# Shaping a minibinder to a HIT family protein

A histidine sits on a strand of this target, a HIT family protein from Caulobacteraceae, in a site otherwise rich in methionines and other nonpolar side chains. Charged residues dot the surrounding helices and loops. Every structure and outcome here comes from computation, and none is an experimental observation.

The target sequence is: MTHPTDCKICGMLHAAATEDVVLAGPHWAVVAMQDVPGMLMAFTRDHDRGVGFLSDGAAAELGPLINALSARLVATGAFERTSVIYLGDSNAHTHFMLLGRKPGDERVFDNAPLLARFAAKDRDRARAIVADLRDALGGTLAPAASA

The 76-residue starting binder is: SEQIIRNLEENAAEIARLKRRLARLERERAEVLARTGDPNTPEAMRLKGEIIKTIIMIQETKFYYKEFAKAWARLQ

The two are predicted to dock like this:
Amino acid sequence: MTHPTDCKICGMLHAAATEDVVLAGPHWAVVAMQDVPGMLMAFTRDHDRGVGFLSDGAAAELGPLINALSARLVATGAFERTSVIYLGDSNAHTHFMLLGRKPGDERVFDNAPLLARFAAKDRDRARAIVADLRDALGGTLAPAASA
Amino acid sequence: SEQIIRNLEENAAEIARLKRRLARLERERAEVLARTGDPNTPEAMRLKGEIIKTIIMIQETKFYYKEFAKAWARLQ
């Protein structure tokens, strides 16, 4: 297993507080970001170089994972949909930001609304959402992969 | 521990760099708007996209910083 010492993503699961971890499977981990309710980072367990170069296991799980995370965020009743964001510009290790979108949020991203959304910290609520996701996904996500 | 401190310094420097980039992009967009009066020109729209991307990158880097700062605090 190769975890370059300078990759921020490789160390992320170890750095994260337990209360912020949604899941840590063999191919993917999901951690809440910055105490903002409904803001998550999903990343591959092994160091890799991005979408297009995923291991077979990570590739097989990507669609089901993103779909299940999004569905459970909406099921909380706090969000009507999610934004799924993949950049890879500064770190090739595969990671996605998932951002729950509240009713009334701007349809398109703009700087002031986005900054306000990122500044809306509520640790207790963010962790309550993590706990709900952990309970729902731990019980249903991986009974058997379809492939 | 030395690696965690190095990561914190690198993340702080990157946040500063990205904030300077953001300020430059906002000035460029303001200049285009002053010149054209139209926020929907291809020029203005491209700058908006770069601004949004830069804001997201700042958020990601702040997340890395916060998590490694918490990890460092646990080691003290």

The binder's second helix supplies most of the interface, while its first helix reaches the target's N-terminal region. Each mutant is built on, and compared with, the working design, meaning the best so far. Swaps always refer to binder residues.

## Arg74→Thr

What happens if Arg74, near the end of the second helix, becomes threonine? The mutant ranks about level, and the swap is not kept. Arginine hydrogen-bonds to the backbone of target Ala15, whereas the short threonine makes no lasting contact. That peripheral bond appears to be worth little.

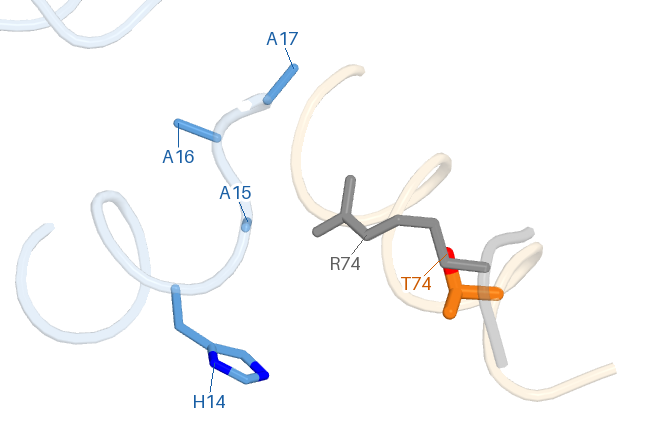
Arg74→Thr beside target His14, Ala15, Ala16 and Ala17, with the old side chain gray, the new one orange and target residues blue. Here and below, any dashes link polar atoms that lie close in one sampled model; the text goes by what most predictions agree on, which may be fewer bonds.

## Glu60→Asp

How does Glu60→Asp, in the second helix, fare? It ranks far lower and is dropped. Glutamate only grazes target Met41, His95 and Met97, yet with aspartate the binder has no reliable predicted placement. Such light contacts do not explain the loss, though a carboxylate one carbon shorter may be stranded among nonpolar groups.

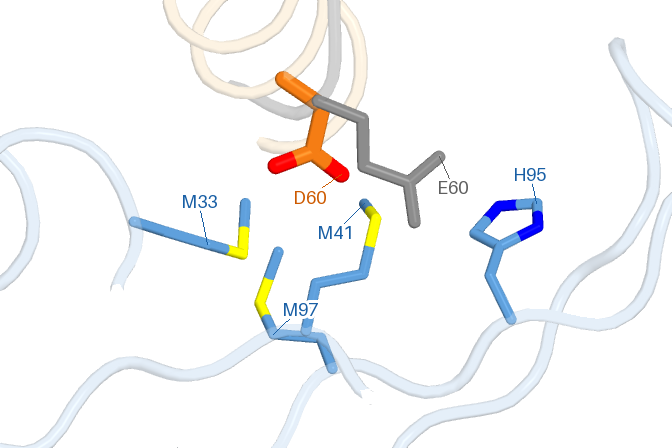
Glu60→Asp, overlaid on the earlier design's pose, with target Met33, Met41, His95 and Met97.

## Ile51→Met/Phe68→Tyr

Where does Ile51→Met/Phe68→Tyr leave the design? The mutant ranks much lower, so both swaps are discarded. Ile51 rests against target Asn111 and Phe68 against target Lys8 and Gly11, but the mutant cannot be placed with confidence. A more flexible side chain or an added hydroxyl could disturb this packing, and the pair does not tell us which.

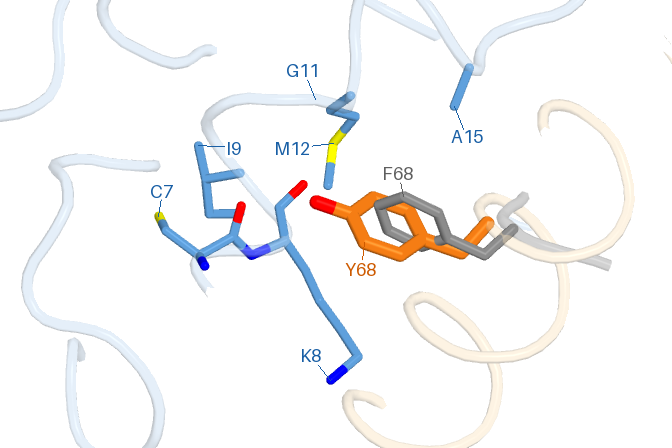
Phe68→Tyr near target Lys8, Gly11, Met12 and Ala15.

## Lys48→Leu/Arg74→Leu

What about leucines toward both ends of the second helix, Lys48→Leu/Arg74→Leu? This ranks far lower and is set aside. Lys48 lies against target Asp110 and Arg74 bonds to the target Ala15 backbone; with the leucines, the modelled pose becomes uncertain. Since threonine is tolerated at 74, suspicion falls on removing the positive charge beside the aspartate.

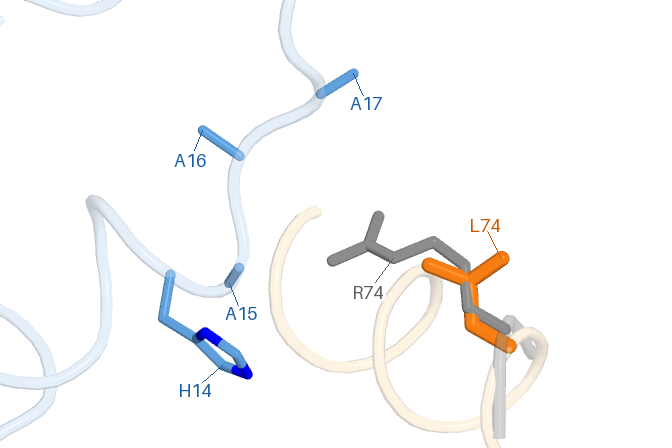
Arg74→Leu, overlaid on the earlier design's pose, with target His14 through Ala17.

## Lys66→Asp

What does reversing a charge in the second helix, Lys66→Asp, do? The mutant ranks higher and becomes the working design. Lysine forms a salt bridge with target Asp35 but also sits near the positive target Arg123. Aspartate gives up the bridge, escapes that repulsion and hydrogen-bonds to target Gln34. The bridge, it seems, was not worth the charge it required.

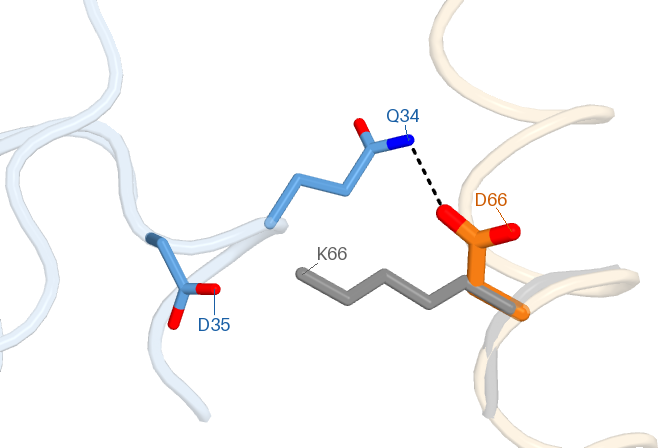
Lys66→Asp with target Gln34 and Asp35.

## Arg74→Leu

And Arg74→Leu by itself? The ranking scarcely moves, and arginine stays. Its hydrogen bonds to the backbone of target His14 and Ala15 disappear, and leucine finds no regular partner. This strengthens the case against Lys48→Leu in the earlier pair, although the working design has changed since.

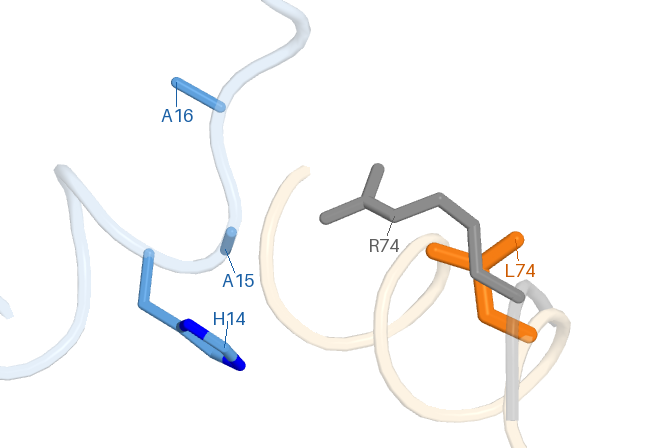
Arg74→Leu beside target His14, Ala15 and Ala16.

## Asn11→Tyr

How does the first helix respond to Asn11→Tyr? The design ranks far lower, and the swap is rejected. Asparagine nestles against target Lys8, while the tyrosine mutant yields no dependable pose. A large ring may simply crowd the space around that lysine.

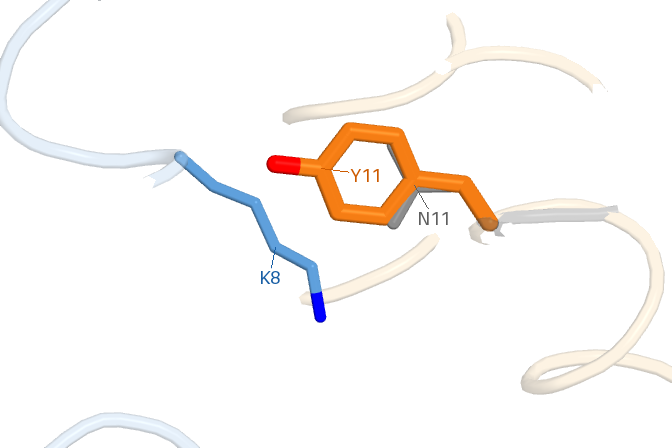
Asn11→Tyr, overlaid on the earlier design's pose, with target Lys8.

## Tyr64→Leu/Glu67→Asp

What follows from shrinking two second-helix residues, Tyr64→Leu/Glu67→Asp? The mutant ranks lower and is not carried forward. Tyrosine covers target Lys8, Ile9, Met12 and Met41, and leucine keeps all but Met41. Position 67 shifts from target Met12 to Ala15, while binder Phe63 picks up target Val31. Both new side chains reach less far into the nonpolar patch, so either could be responsible.

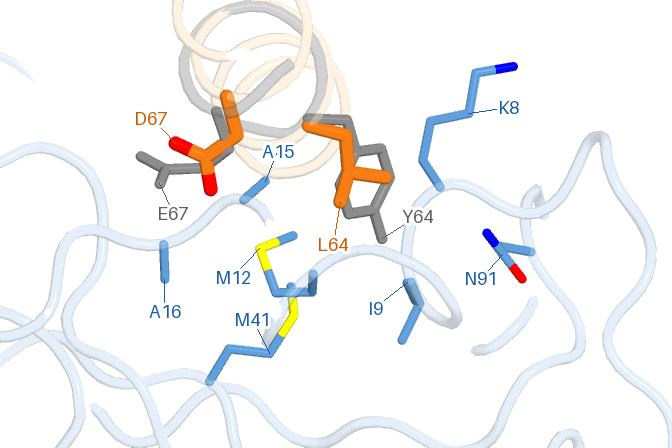
Tyr64→Leu/Glu67→Asp with target Lys8, Ile9, Met12, Ala15 and Met41.

## Ile56→His

What is the effect of Ile56→His, midway along the second helix? It ranks much lower, and isoleucine remains. Ile56 fits against target Ile85, Leu87, Leu114 and Phe118, and with histidine no convincing pose emerges. These nonpolar neighbours offer no side-chain partners for histidine's ring nitrogens, which probably makes it costly to bury.

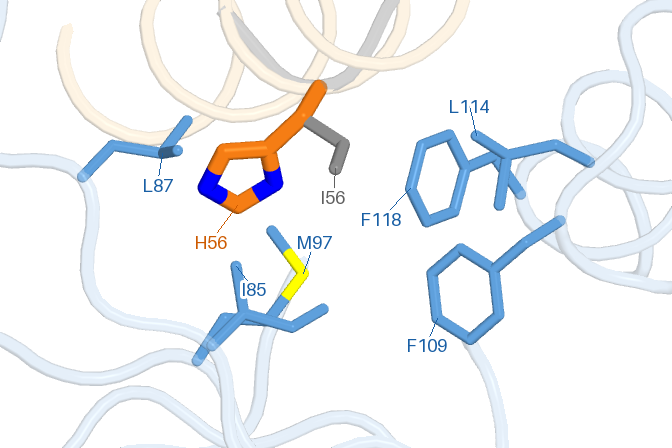
Ile56→His, overlaid on the earlier design's pose, with target Ile85, Leu87, Leu114 and Phe118.

## Asp66→Gln

How does a neutral amide, Asp66→Gln, compare? It ranks about the same, so aspartate is retained. Glutamine preserves the hydrogen bond to target Gln34 and also leans against it. Elsewhere, binder Lys48 gains a salt bridge to target Asp110, while binder Glu67 comes near the like-charged target Asp20. A negative charge at 66 looks unnecessary, so the earlier gain may reflect losing lysine or reaching Gln34.

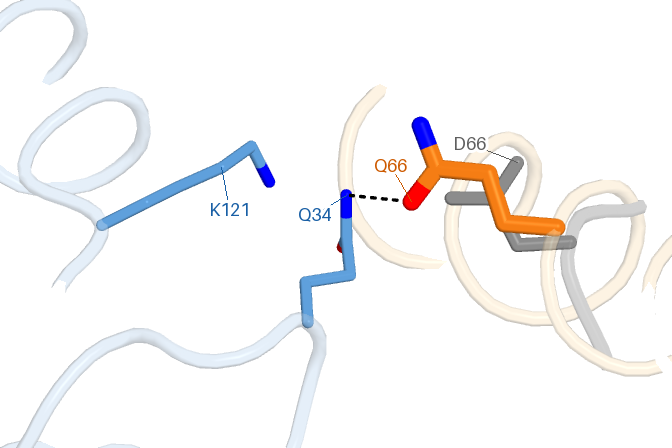
Asp66→Gln with target Gln34 and Lys121.

## Tyr64→Phe

What changes when Tyr64→Phe removes a hydroxyl? The mutant ranks alongside the working design, which keeps its tyrosine. Phenylalanine covers the same target residues, Lys8, Ile9, Met12 and Met41, and binder Phe63 adds target Val31. The ring appears to do the work here.

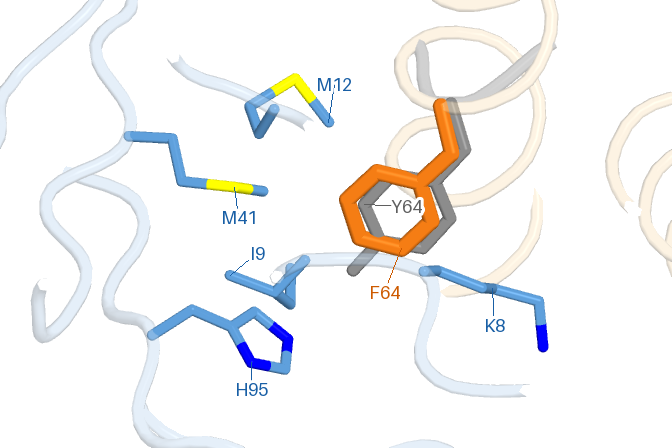
Tyr64→Phe with target Lys8, Ile9, Met12, Met41 and His95.

## Glu60→Leu/Phe63→Val

How does Glu60→Leu/Phe63→Val perform? Far lower is where it ranks, and neither swap survives. In the working design, Glu60 hydrogen-bonds to target His95, and Phe63 lies against target Met12, Met33, Gln34 and Met41. The mutant has no trustworthy pose. Leucine cannot make that bond and valine cannot fill a ring's space, so both are plausible causes.

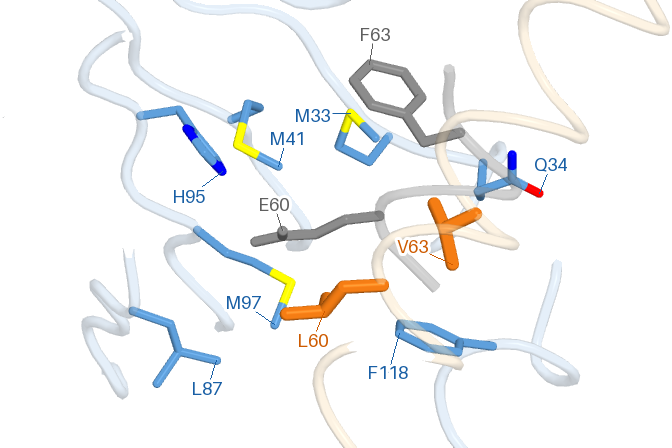
Glu60→Leu/Phe63→Val with target Met33, Gln34, Met41 and His95.

## Leu22→Lys/Gln59→Ala

What comes of one swap in each helix, Leu22→Lys/Gln59→Ala? This mutant ranks higher and takes over as the working design. Leu22 has no regular contact, but lysine reaches target Leu115. Alanine surrenders glutamine's hydrogen bond to target Gln34 and its contact with Met39, while still touching Phe118.

Elsewhere, binder Asn11 now hydrogen-bonds to target Lys8, Lys48 forms a salt bridge with target Asp110, and Phe63 trades target Gln34 for Val31. A smaller residue at 59 may let the helix settle more snugly, but the credit cannot be divided between the swaps.

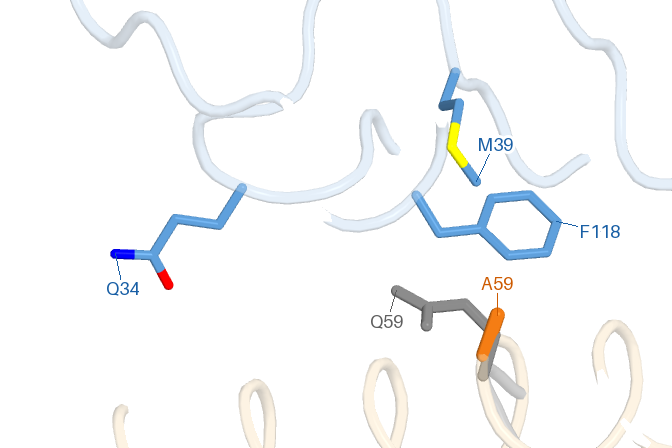
Gln59→Ala with target Gln34, Met39 and Phe118.

## Glu26→Ser/Phe63→Val

Where does Glu26→Ser/Phe63→Val land, with the serine in the first helix? It ranks far lower and is abandoned. Serine loses glutamate's hydrogen bond to target Asn111. Valine still meets target Met12, Met33 and Met41 and touches Gln34, but misses Val31 and Phe43, which the ring reaches. Binder Tyr64 also loses target Phe43. Both mutants carrying Val63 fall sharply, which suggests that the ring matters, though neither tests it alone.

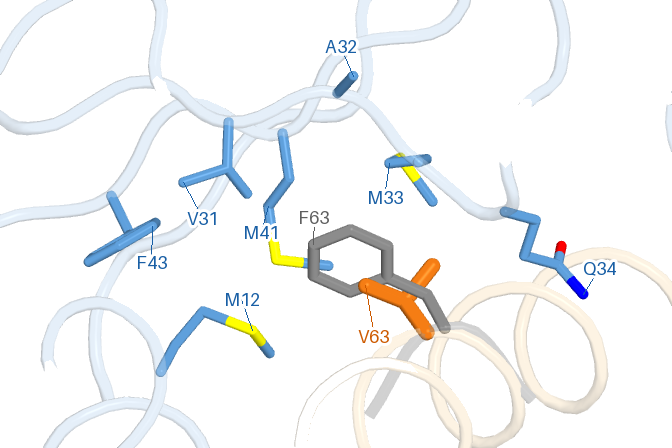
Phe63→Val with target Met12, Val31, Met33, Met41 and Phe43.

## Met57→Val/Glu67→Asp

What about Met57→Val/Glu67→Asp, both in the second helix? The pair ranks lower, leaving the working design unchanged. Methionine only brushes target Leu87 and Ser90, whereas valine sits against Ser90. Aspartate keeps target Met12 and is no longer close to the like-charged Asp20. Those changes look harmless, so the local contacts do not explain the decline. Farther off, binder Asn11 loses its bond to target Lys8, and Lys48 its bridge to target Asp110.

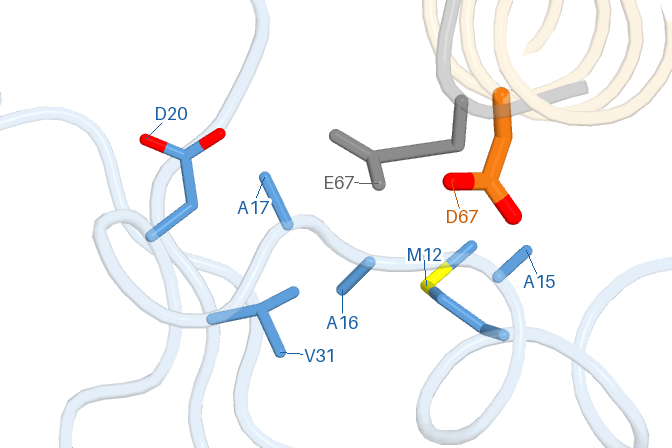
Glu67→Asp with target Met12, Ala15, Ala17 and Asp20.

## Asn7→Phe/Glu67→Gln

How does the design take Asn7→Phe/Glu67→Gln? It ranks higher, and both swaps enter the working design. In the first helix, asparagine hardly reaches target Lys8, but phenylalanine spreads across target Asp6, Cys7 and Lys8. Glutamine keeps glutamate's contact with target Met12 and hydrogen-bonds to target Asp20 and the Ala17 backbone. An amide can donate hydrogen bonds where a carboxylate faces repulsion. The binder's Ala59 backbone also gains a bond to target Gln34. Either swap, or both, may account for the rise.

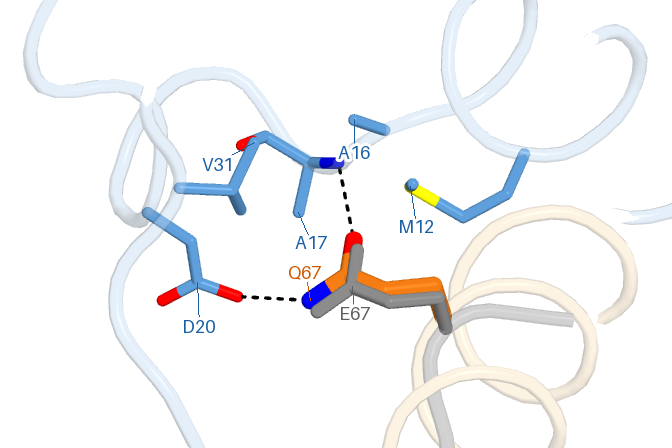
Glu67→Gln with target Met12, Ala17 and Asp20.

## Lys53→Ser/Lys70→Glu

What happens on replacing two second-helix lysines, Lys53→Ser/Lys70→Glu? The mutant ranks far lower, and both lysines stay. Lys53 rests on target Leu87 and bridges to Asp89, whereas serine merely skims Leu87. Lys70 bridges to target Asp20, despite the nearby positive Arg127. Glutamate instead pairs with target Arg123 but approaches the negative Asp35. The new bridge apparently fails to repay the losses, although the two swaps cannot be separated.

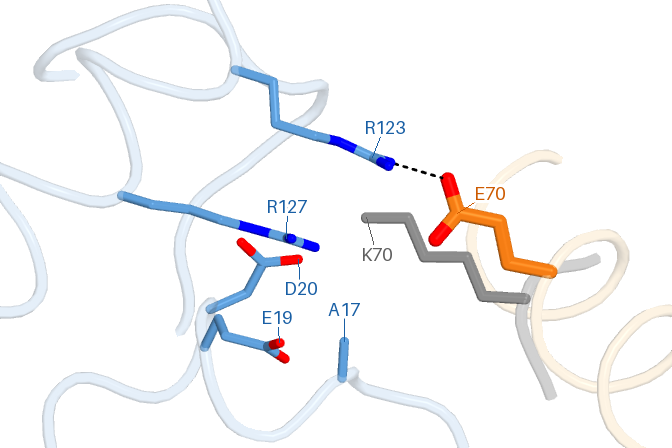
Lys70→Glu with target Glu19, Asp20, Arg123 and Arg127.

## Lys62→Glu

How much does Lys62→Glu, in the same helix, matter? The ranking is essentially unchanged, and the swap is not adopted. Lysine only just touches target Gln34, and glutamate has no persistent contact. With so little engagement, either charge seems acceptable.

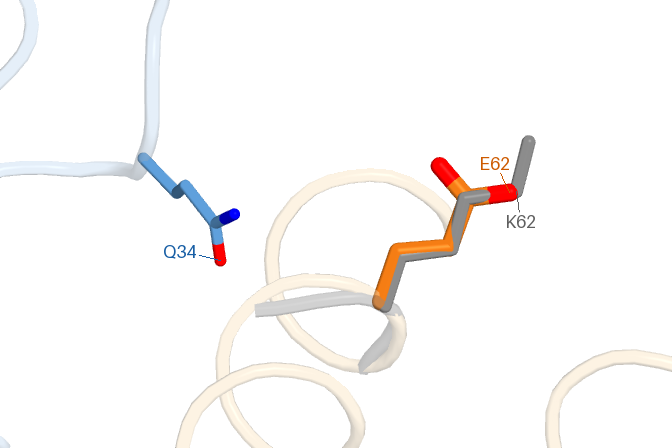
Lys62→Glu beside target Gln34.

## Asp66→His/Arg74→Val

What does Asp66→His/Arg74→Val bring? It ranks much lower and is discarded. Aspartate by now only grazes target Gln34, while histidine presses against it, and valine loses arginine's bond to the target Ala15 backbone. The hydrogen bonds from binder Glu26 to target Asn111 and from Ala59 to target Gln34 also vanish. Position 74 tolerates threonine and leucine, so histidine's bulk is the likelier cause, but this remains an inference.

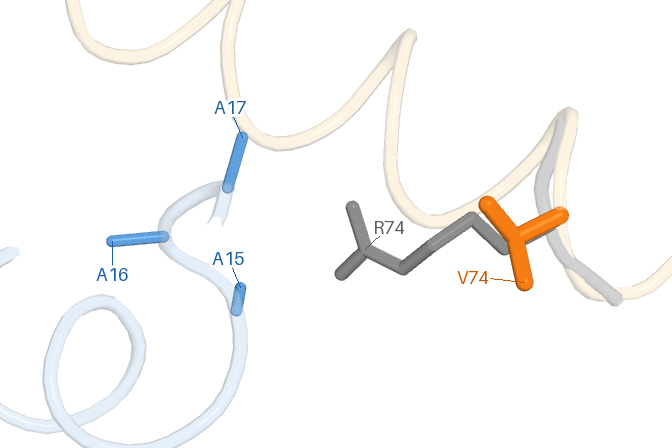
Arg74→Val with target Ala15, Ala16 and Ala17.

## What this target wants from a binder

The best design carries Asn7→Phe, Leu22→Lys, Gln59→Ala, Lys66→Asp and Glu67→Gln. It ranks far higher than the start, and its interface is predicted with confidence.

Its sequence is: SEQIIRFLEENAAEIARLKRRKARLERERAEVLARTGDPNTPEAMRLKGEIIKTIIMIAETKFYYDQFAKAWARLQ

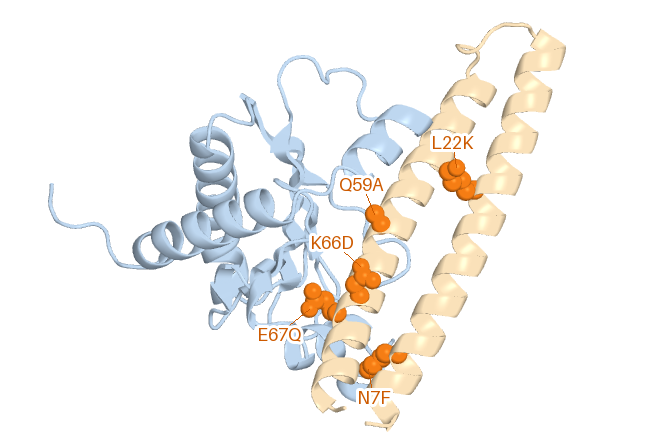
The final complex, with the target pale blue, the binder pale orange and side chains that differ from the start as orange spheres.

The predictions favor a nonpolar stripe along the binder's second helix. Ile52, Ile55 and Ile56 meet the target surface around Leu114, with a small Ala59 against target Phe118. Binder Phe63, Tyr64 and Phe68 gather around target Met12, and either tyrosine or phenylalanine serves at 64. On the first helix, Phe7 covers target Asp6 through Lys8, though it was only tested alongside Gln67.

Among the binder's polar residues, the predictions favor Glu60 reaching target His95, Gln67 beside target Asp20, and a compact Asn11 at target Lys8. Aspartate or glutamine suits position 66. Lysines at 48, 53 and 70 pair with target Asp110, Asp89 and Asp20, although the evidence for each comes from paired swaps. Positions 62 and 74 appear more permissive.

The single swaps argue against histidine at 56, aspartate at 60, tyrosine at 11 and lysine at 66. The pairs add caution about valine at 63, histidine at 66 and aspartate at 67.